How do you cover a greasy patch of protein without stranding the polar backbone groups around it? That is the problem at this site on a thioredoxin family protein from Peptococcus simiae, and the binder here is a nanobody. All structures and changes in binding below come from computation, not experiment.

Target: METVAFSEDYLEGTVLLFFAGEDCGLCNGMRMKTERVLADRDLRLMEVDLAAVPQLRGTFGVFSFPTLLLLQDGRELVRTAGFFDFGPLEKTLDALGL

Starting nanobody: QVQLQESGGGLVQAGGSLRLSCAASGRTDSINIMGWFRQAPGKEREFVAAVNWIDGSTYNADSVKGRFTISRDNAKNTVSLQMNSLKPEDTAVYYCAAYARGGYGGNGYMYWGQGTQVTVSS

Computed backbone of the complex, before any changes:
Amino acid sequence: METVAFSEDYLEGTVLLFFAGEDCGLCNGMRMKTERVLADRDLRLMEVDLAAVPQLRGTFGVFSFPTLLLLQDGRELVRTAGFFDFGPLEKTLDALGL
Amino acid sequence: QVQLQESGGGLVQAGGSLRLSCAASGRTDSINIMGWFRQAPGKEREFVAAVNWIDGSTYNADSVKGRFTISRDNAKNTVSLQMNSLKPEDTAVYYCAAYARGGYGGNGYMYWGQGTQVTVSS
């Protein structure tokens, strides 16, 4: 999973953004599960570097960690947080042909 | 279907305290987490505090840790933000926000209040 600084690249097309924080016991496990569950999909998966771009937490309304957001052209389609529920995410990816 | 209404903002001197409240209405049984963000003039919106609706866990931004306390009302449809030891840097519009889950396998949604102004004078 690539770490992302602020860049307009993730505002175009479809991207999955992963938000992690310090002292986050679930973050490593959910990062690994996300990579595993979505391994066969043609999808950009990126971890947001909140140390470099702390404002993105406010921009996307991220309450807690970990959080996973699916964006299309900068518009949020799906989010899940804590123990991730991949059901709505995969249903949405299927509908998009991804 | 969730509406959020903030109250309790105002003008206060540095070192003072304010208590913000946010009442949720509509389909509130689907709320997973509620909290507060703030936006100062010329700055991006930033996270302040949140409470998990399921287990009661709370989260605070480092900039407000030890000064702000988020709590949940007994009615479970209201969150409050107790803001102590206020600084001029806390001046902002404070927005209540909620994430509500969808039905089985459905997408959840973010909901935002209209905001309440907090002004801390030096």
């Amino acid at each position: 999973m690539e770490t992302v600084a602020f860049s307009e690249d993730y505002l175009e097309g479809t991207v999955l953004l992963f938000f992690a924080g310090e002292d986050c016991g679930l973050c490593n496990g959910m990062r690994m599960k996300t990579e595993r569950v979505l391994a066969d999909r043609d999808l950009r998966l990126m971890e947001v570097d909140l140390a470099a771009v702390p404002q993105l937490r406010g921009t996307f309304g991220v309450f807690s960690f970990p959080t996973l957001l699916l964006l299309q052209d900068g518009r949020e389609l799906v989010r899940t947080a804590g123990f991730f529920d991949f059901g709505p995410l995969e249903k949405t990816l299927d509908a998009l042909g991804l | 279907q969730v509406q959020l209404q903030e109250s309790g903002g105002g003008l206060v001197q540095a070192g003072g305290s304010l208590r913000l409240s946010c009442a949720a209405s509509g389909r509130t049984d689907s709320i997973n987490i509620m909290g507060w963000f703030r936006q100062a003039p010329g700055k991006e919106r930033e996270f302040v505090a949140a409470v998990n609706w399921i287990d009661g866990s709370t989260y605070n931004a480092d900039s407000v840790k030890g000064r702000f306390t988020i709590s949940r009302d007994n009615a479970k449809n209201t969150v409050s933000l107790q803001m102590n030891s206020l600084k001029p840097e806390d001046t902002a519009v404070y927005y209540c926000a909620a994430y509500a889950r969808g039905g089985y396998g459905g997408n959840g949604y973010m909901y935002w209040g209209q905001g309440t102004q907090v002004t801390v004078s030096s």

Numbering runs sequentially along each chain, not by an antibody scheme. At the start, the nanobody's Ile33, Phe37, Phe47, Ala50, Ala97, Tyr99 and Met110 surround the target's loop residue Phe63, while its Arg45 hydrogen-bonds to the backbone of target Gly58 and Thr59. Each candidate is compared with the reference, meaning the best design so far.

## Candidate 1: N107W

N107W, in CDR3, is predicted to bind better. Asparagine only grazes the target, whereas tryptophan reaches target Leu16, Leu68, Leu70, Val78, Arg79, Thr80, Leu89, Thr92 and Leu93 and hydrogen-bonds to the Leu89 backbone. This leucine-rich groove between sheet and helix plausibly suits a large ring with one hydrogen-bond donor. The nanobody's Gly108 also gains a backbone-to-backbone bond with target Arg79, and its Tyr109 meets target Val78. This becomes the reference.

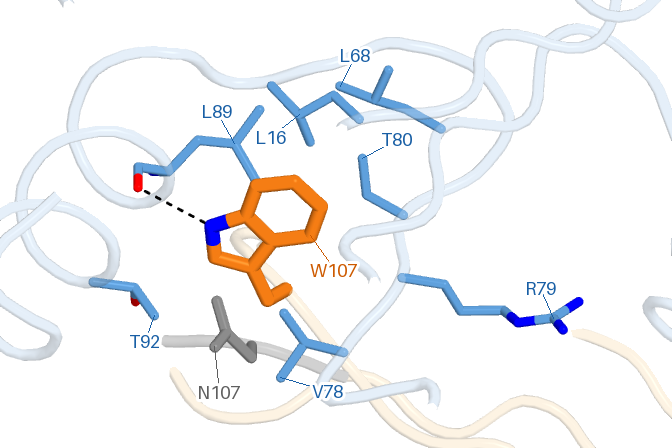
N107W, with the old binder overlaid on the new pose: old side chain gray, new one orange, and target residues including Leu68, Val78 and Leu89 blue. Throughout, dashed lines are the polar contacts of just the one model drawn; the description keeps to bonds found in a majority of the models.

## Candidate 2: Y99G

Y99G, in CDR3, is predicted to bind far worse. The tyrosine lies against target Phe63, Arg79 and Thr80 and hydrogen-bonds to the Arg79 backbone. With glycine, no reliable complex emerges, probably because it removes that surface and loosens the loop.

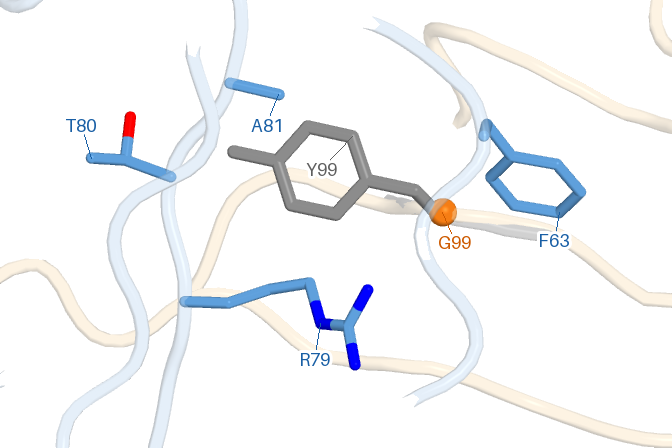
Y99G overlaid on the earlier pose, near target Phe63, Arg79 and Thr80.

## Candidate 3: A50Y

A50Y, in CDR2, is predicted to be advantageous. Alanine touches only target Phe63, while tyrosine extends to Ser64 too, likely giving that loop a broader face to rest on. The gain comes even though the nanobody's Tyr59 loses target Ser64, and its Tyr99 loses both Phe63 and the bond to Arg79. The reference now carries N107W+A50Y.

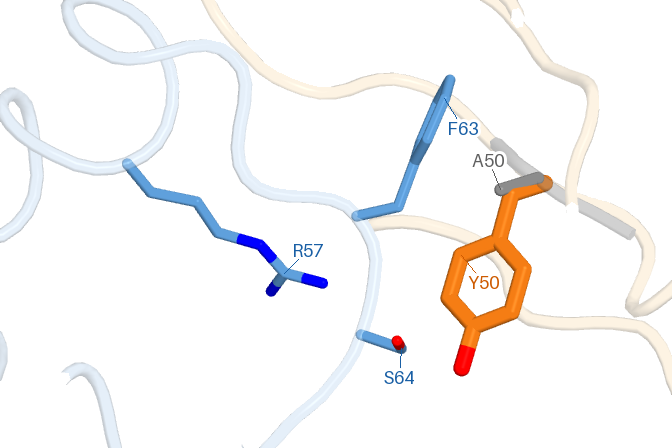
A50Y beside target Arg57, Phe63 and Ser64.

## Candidate 4: G106V

G106V, in CDR3, is predicted to be severely damaging. The glycine backbone hydrogen-bonds to target Thr80, and the valine variant finds no dependable binding mode. A branched side chain may crowd the target or forbid the turn that makes this bond.

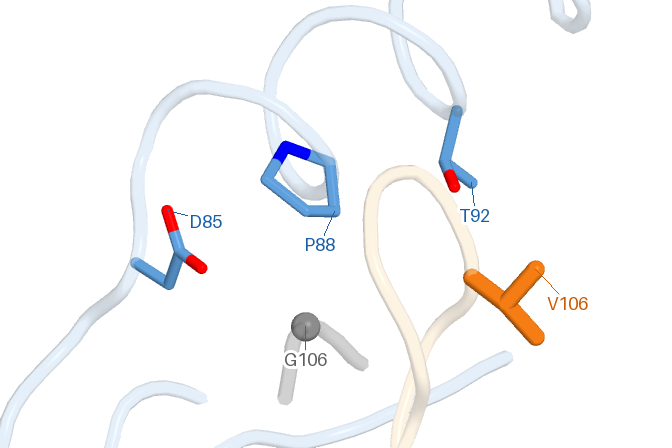
G106V overlaid on the earlier pose, near target Asp85, Pro88 and Thr92.

## Candidate 5: Y99P

With Y99P, the nanobody is predicted to bind much worse. Proline touches target Phe63 but gives up tyrosine's contacts with Arg79 and Thr80, and nanobody Tyr109 leaves target Val78. New contacts from Trp107 to target Pro88 and Met110 to target Gly61 do not compensate, suggesting that coverage of the strand matters more.

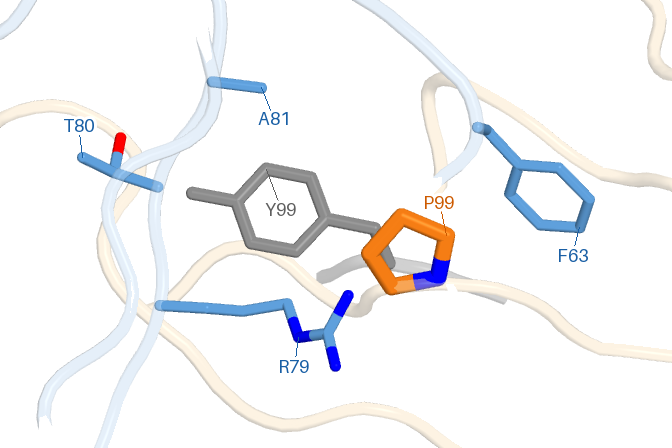
Y99P beside target Phe63, Arg79 and Thr80.

## Candidate 6: Y104L

Y104L, in CDR3, is predicted to be tolerated, with about no change. Tyrosine merely brushes target Asp85 and Pro88, and leucine brushes Pro88 alone, so there seems little contact to lose at this rim. The reference keeps Tyr104.

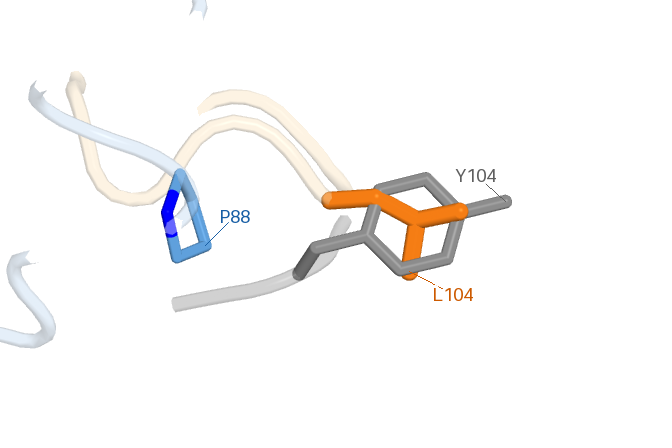
Y104L next to target Pro88.

## Candidate 7: A97Y

A97Y, at the base of CDR3, is predicted to bind far worse. Alanine already sits against target Phe63, and tyrosine leaves the docking uncertain. The larger ring probably takes space that the target's own ring needs.

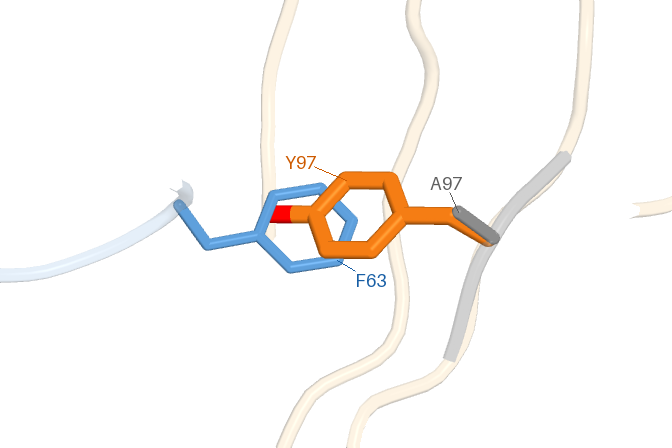
A97Y overlaid on the earlier pose, beside target Phe63.

## Candidate 8: Y50W

Y50W is predicted to be highly damaging. Tyrosine's fit against target Phe63 and Ser64 gives way to no credible complex. Since tyrosine improves on alanine here, the likely trouble is the width of tryptophan's double ring.

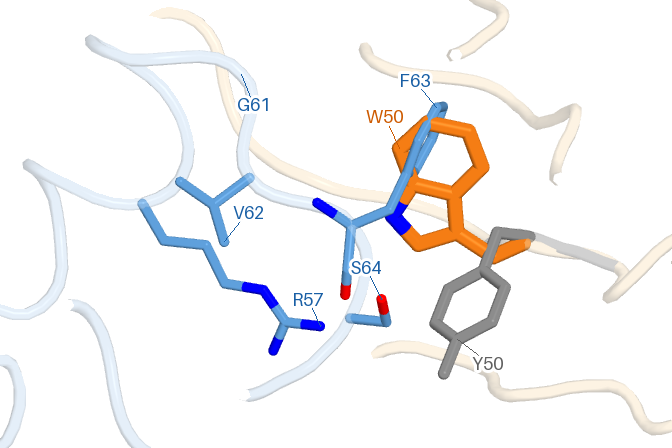
Y50W overlaid on the earlier pose, near target Arg57, Phe63 and Ser64.

## Candidate 9: Y50H

Y50H is predicted to bind much worse. Histidine keeps contact with target Phe63 and hydrogen-bonds to its backbone, but loses Ser64. Nanobody Tyr99 regains target Phe63 and the Arg79 bond, and Trp107 adds target Pro88. These contacts hardly explain so large a drop, though burying a more polar ring may be costly.

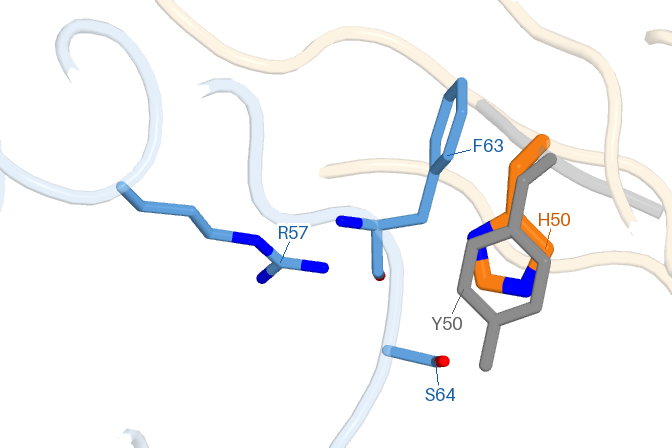
Y50H beside target Arg57, Phe63 and Ser64.

## Candidate 10: Y104R

For Y104R, the nanobody is predicted to bind far worse. No trustworthy arrangement remains, although tyrosine only skims target Asp85 and Pro88. The contacts do not explain this: leucine is tolerated, and a positive charge near an aspartate might even have helped.

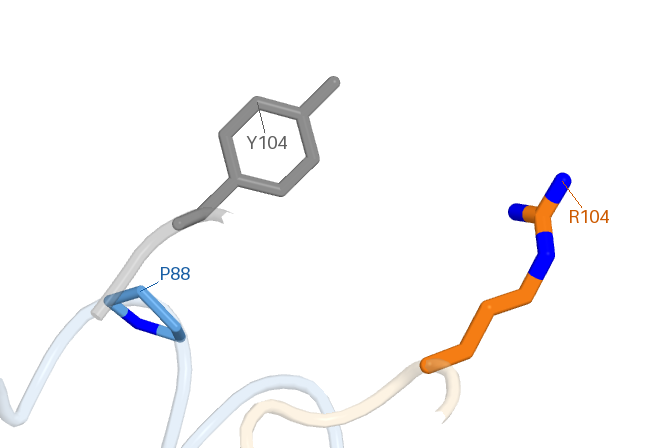
Y104R overlaid on the earlier pose, near target Pro88.

## Candidate 11: G35L

G35L, in CDR1, is predicted to be very damaging. Glycine makes only slight contact with target Phe63, and the leucine variant cannot be placed with confidence. The absence of a side chain may be what leaves room for the target's ring.

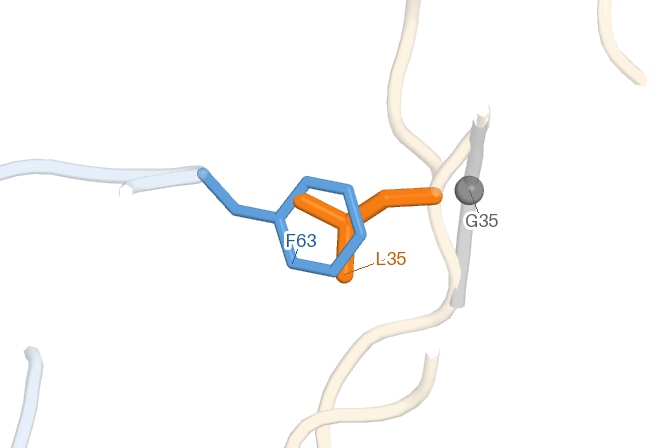
G35L overlaid on the earlier pose, beside target Phe63.

## Candidate 12: A98L

A98L, in CDR3, is predicted to bind much worse. Alanine scarcely reaches target Phe63, yet leucine yields no convincing complex. The extra bulk may disturb the base of the loop, although the contacts cannot show this.

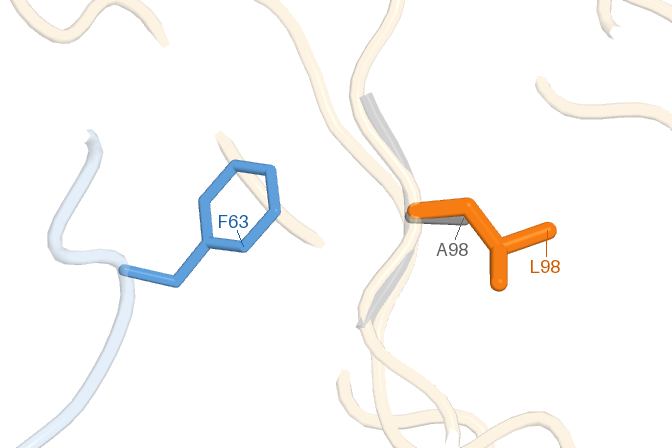
A98L overlaid on the earlier pose, near target Phe63.

## Candidate 13: Y99R

Y99R is predicted to be severely damaging. Tyrosine covers target Arg79 and Thr80, while arginine produces no settled binding mode. Repulsion from Arg79 could contribute, but the glycine and proline results suggest a shared cause, the loss of a flat ring against the strand.

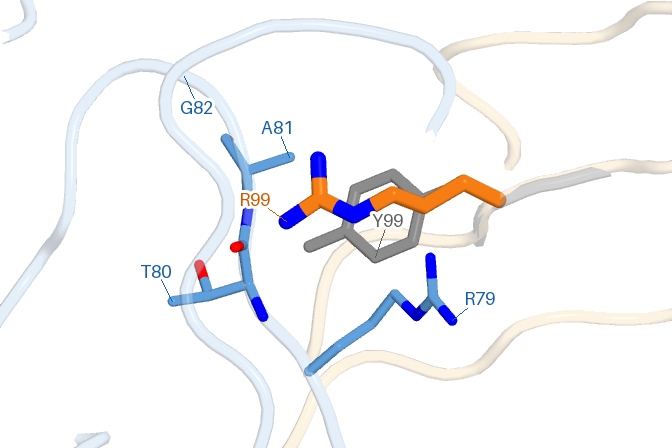
Y99R overlaid on the earlier pose, near target Arg79, Thr80 and Ala81.

## Candidate 14: Y50Q

The Y50Q replacement is predicted to bind far worse. Glutamine leaves no reliable model of the complex, and its flexible, polar chain is presumably a poor substitute for a ring against target Phe63 and Ser64. With tryptophan and histidine, this suggests that both shape and polarity count here.

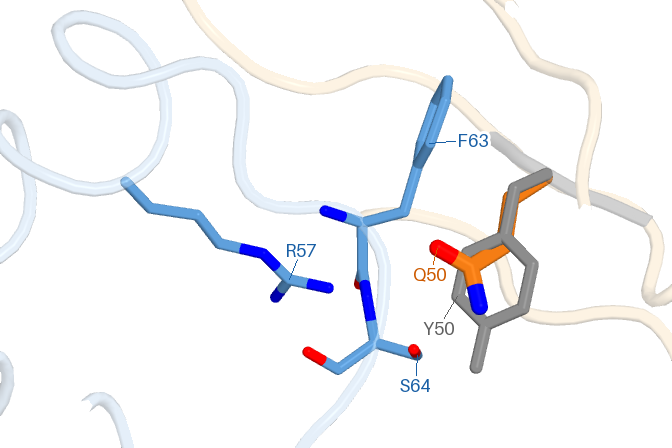
Y50Q overlaid on the earlier pose, near target Arg57, Phe63 and Ser64.

## Candidate 15: G108K

G108K, in CDR3, is predicted to bind much worse. Glycine pairs its backbone with that of target Arg79, and with lysine the placement becomes doubtful. The long side chain may obstruct that close approach, and it brings a like charge toward the arginine.

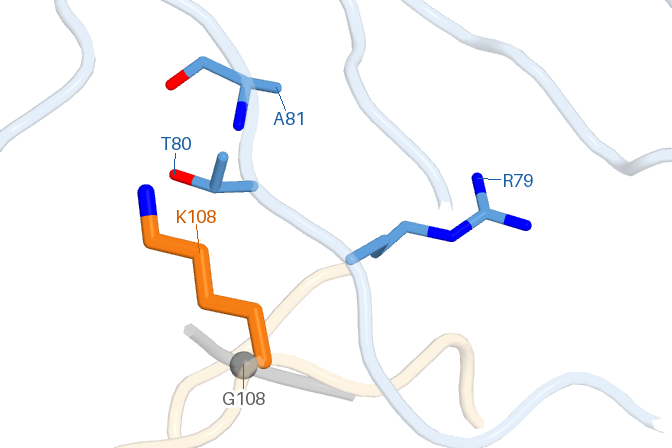
G108K overlaid on the earlier pose, near target Arg79, Thr80 and Ala81.

## Candidate 16: W107D

W107D is predicted to be tolerated, binding about as well as the reference. Aspartate abandons the leucine-rich groove and contacts only target Pro88. Nanobody Gly106 loses its bond to target Thr80 and Tyr109 loses target Val78, while Arg101 gains a hydrogen bond to the target's Phe83 backbone. That hardly accounts for the tie, but it suggests the loop can manage without filling the groove. The reference keeps Trp107.

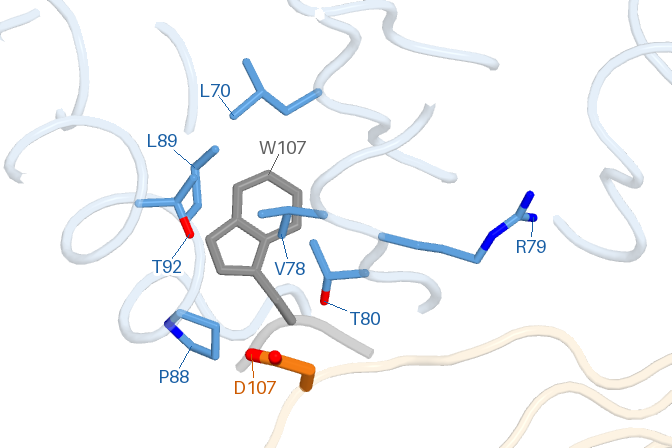
W107D among target Leu70, Val78, Pro88 and Leu89.

## Candidate 17: W107L

W107L is predicted to be highly damaging. The nanobody docks differently, with leucine against target Leu11, Thr59 and Phe60 instead of in the groove. Leucine lacks tryptophan's reach and its donor for the Leu89 backbone, but aspartate lacks both too, so neither fully explains the drop. Hydrophobicity alone does not seem to be enough.

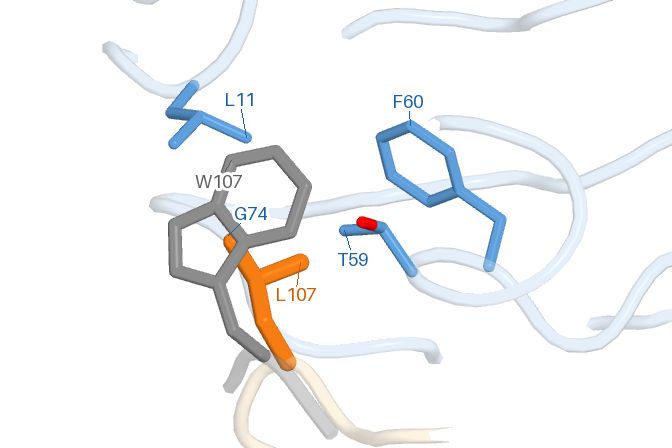
W107L near target Leu11, Thr59 and Phe60, with the old binder overlaid on the new pose.

## What this target wants

The best design is N107W+A50Y, which is predicted to bind far better than the start and has a confidently modelled interface.

Final nanobody: QVQLQESGGGLVQAGGSLRLSCAASGRTDSINIMGWFRQAPGKEREFVAYVNWIDGSTYNADSVKGRFTISRDNAKNTVSLQMNSLKPEDTAVYYCAAYARGGYGGWGYMYWGQGTQVTVSS

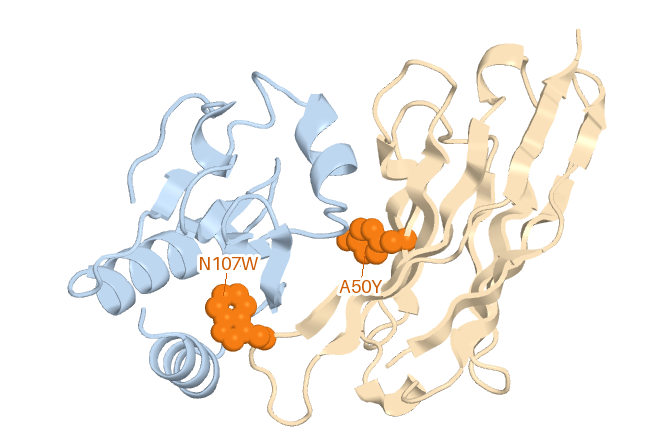
The final complex, target pale blue and nanobody pale orange, with Tyr50 and Trp107 as orange spheres.

The predictions favor a snug, largely nonpolar pocket for target Phe63. The nanobody's Ile33, Phe37, Phe47 and Met110 line it, tyrosine is the best residue tried at 50, and positions 35, 97 and 98 do best kept small. Framework residues Glu44, Arg45 and Trp112 hold the neighboring stretch from target Gln55 to Gly61, though no candidate tests them.

Along the target strand from Val78 to Thr80, the predictions favor tyrosine at nanobody position 99 and glycines at 106 and 108, whose backbones supply hydrogen bonds. Tryptophan at 107 fills the adjoining groove and bonds to target Leu89, although aspartate does about as well with different contacts. Position 104 accepts tyrosine or leucine.

The predictions argue against extra bulk at the nanobody's glycines and alanines just named, against tryptophan, histidine or glutamine at 50, and against leucine at 107. They also disfavor losing the ring at 99 or adding a positive side chain at 99, 104 or 108.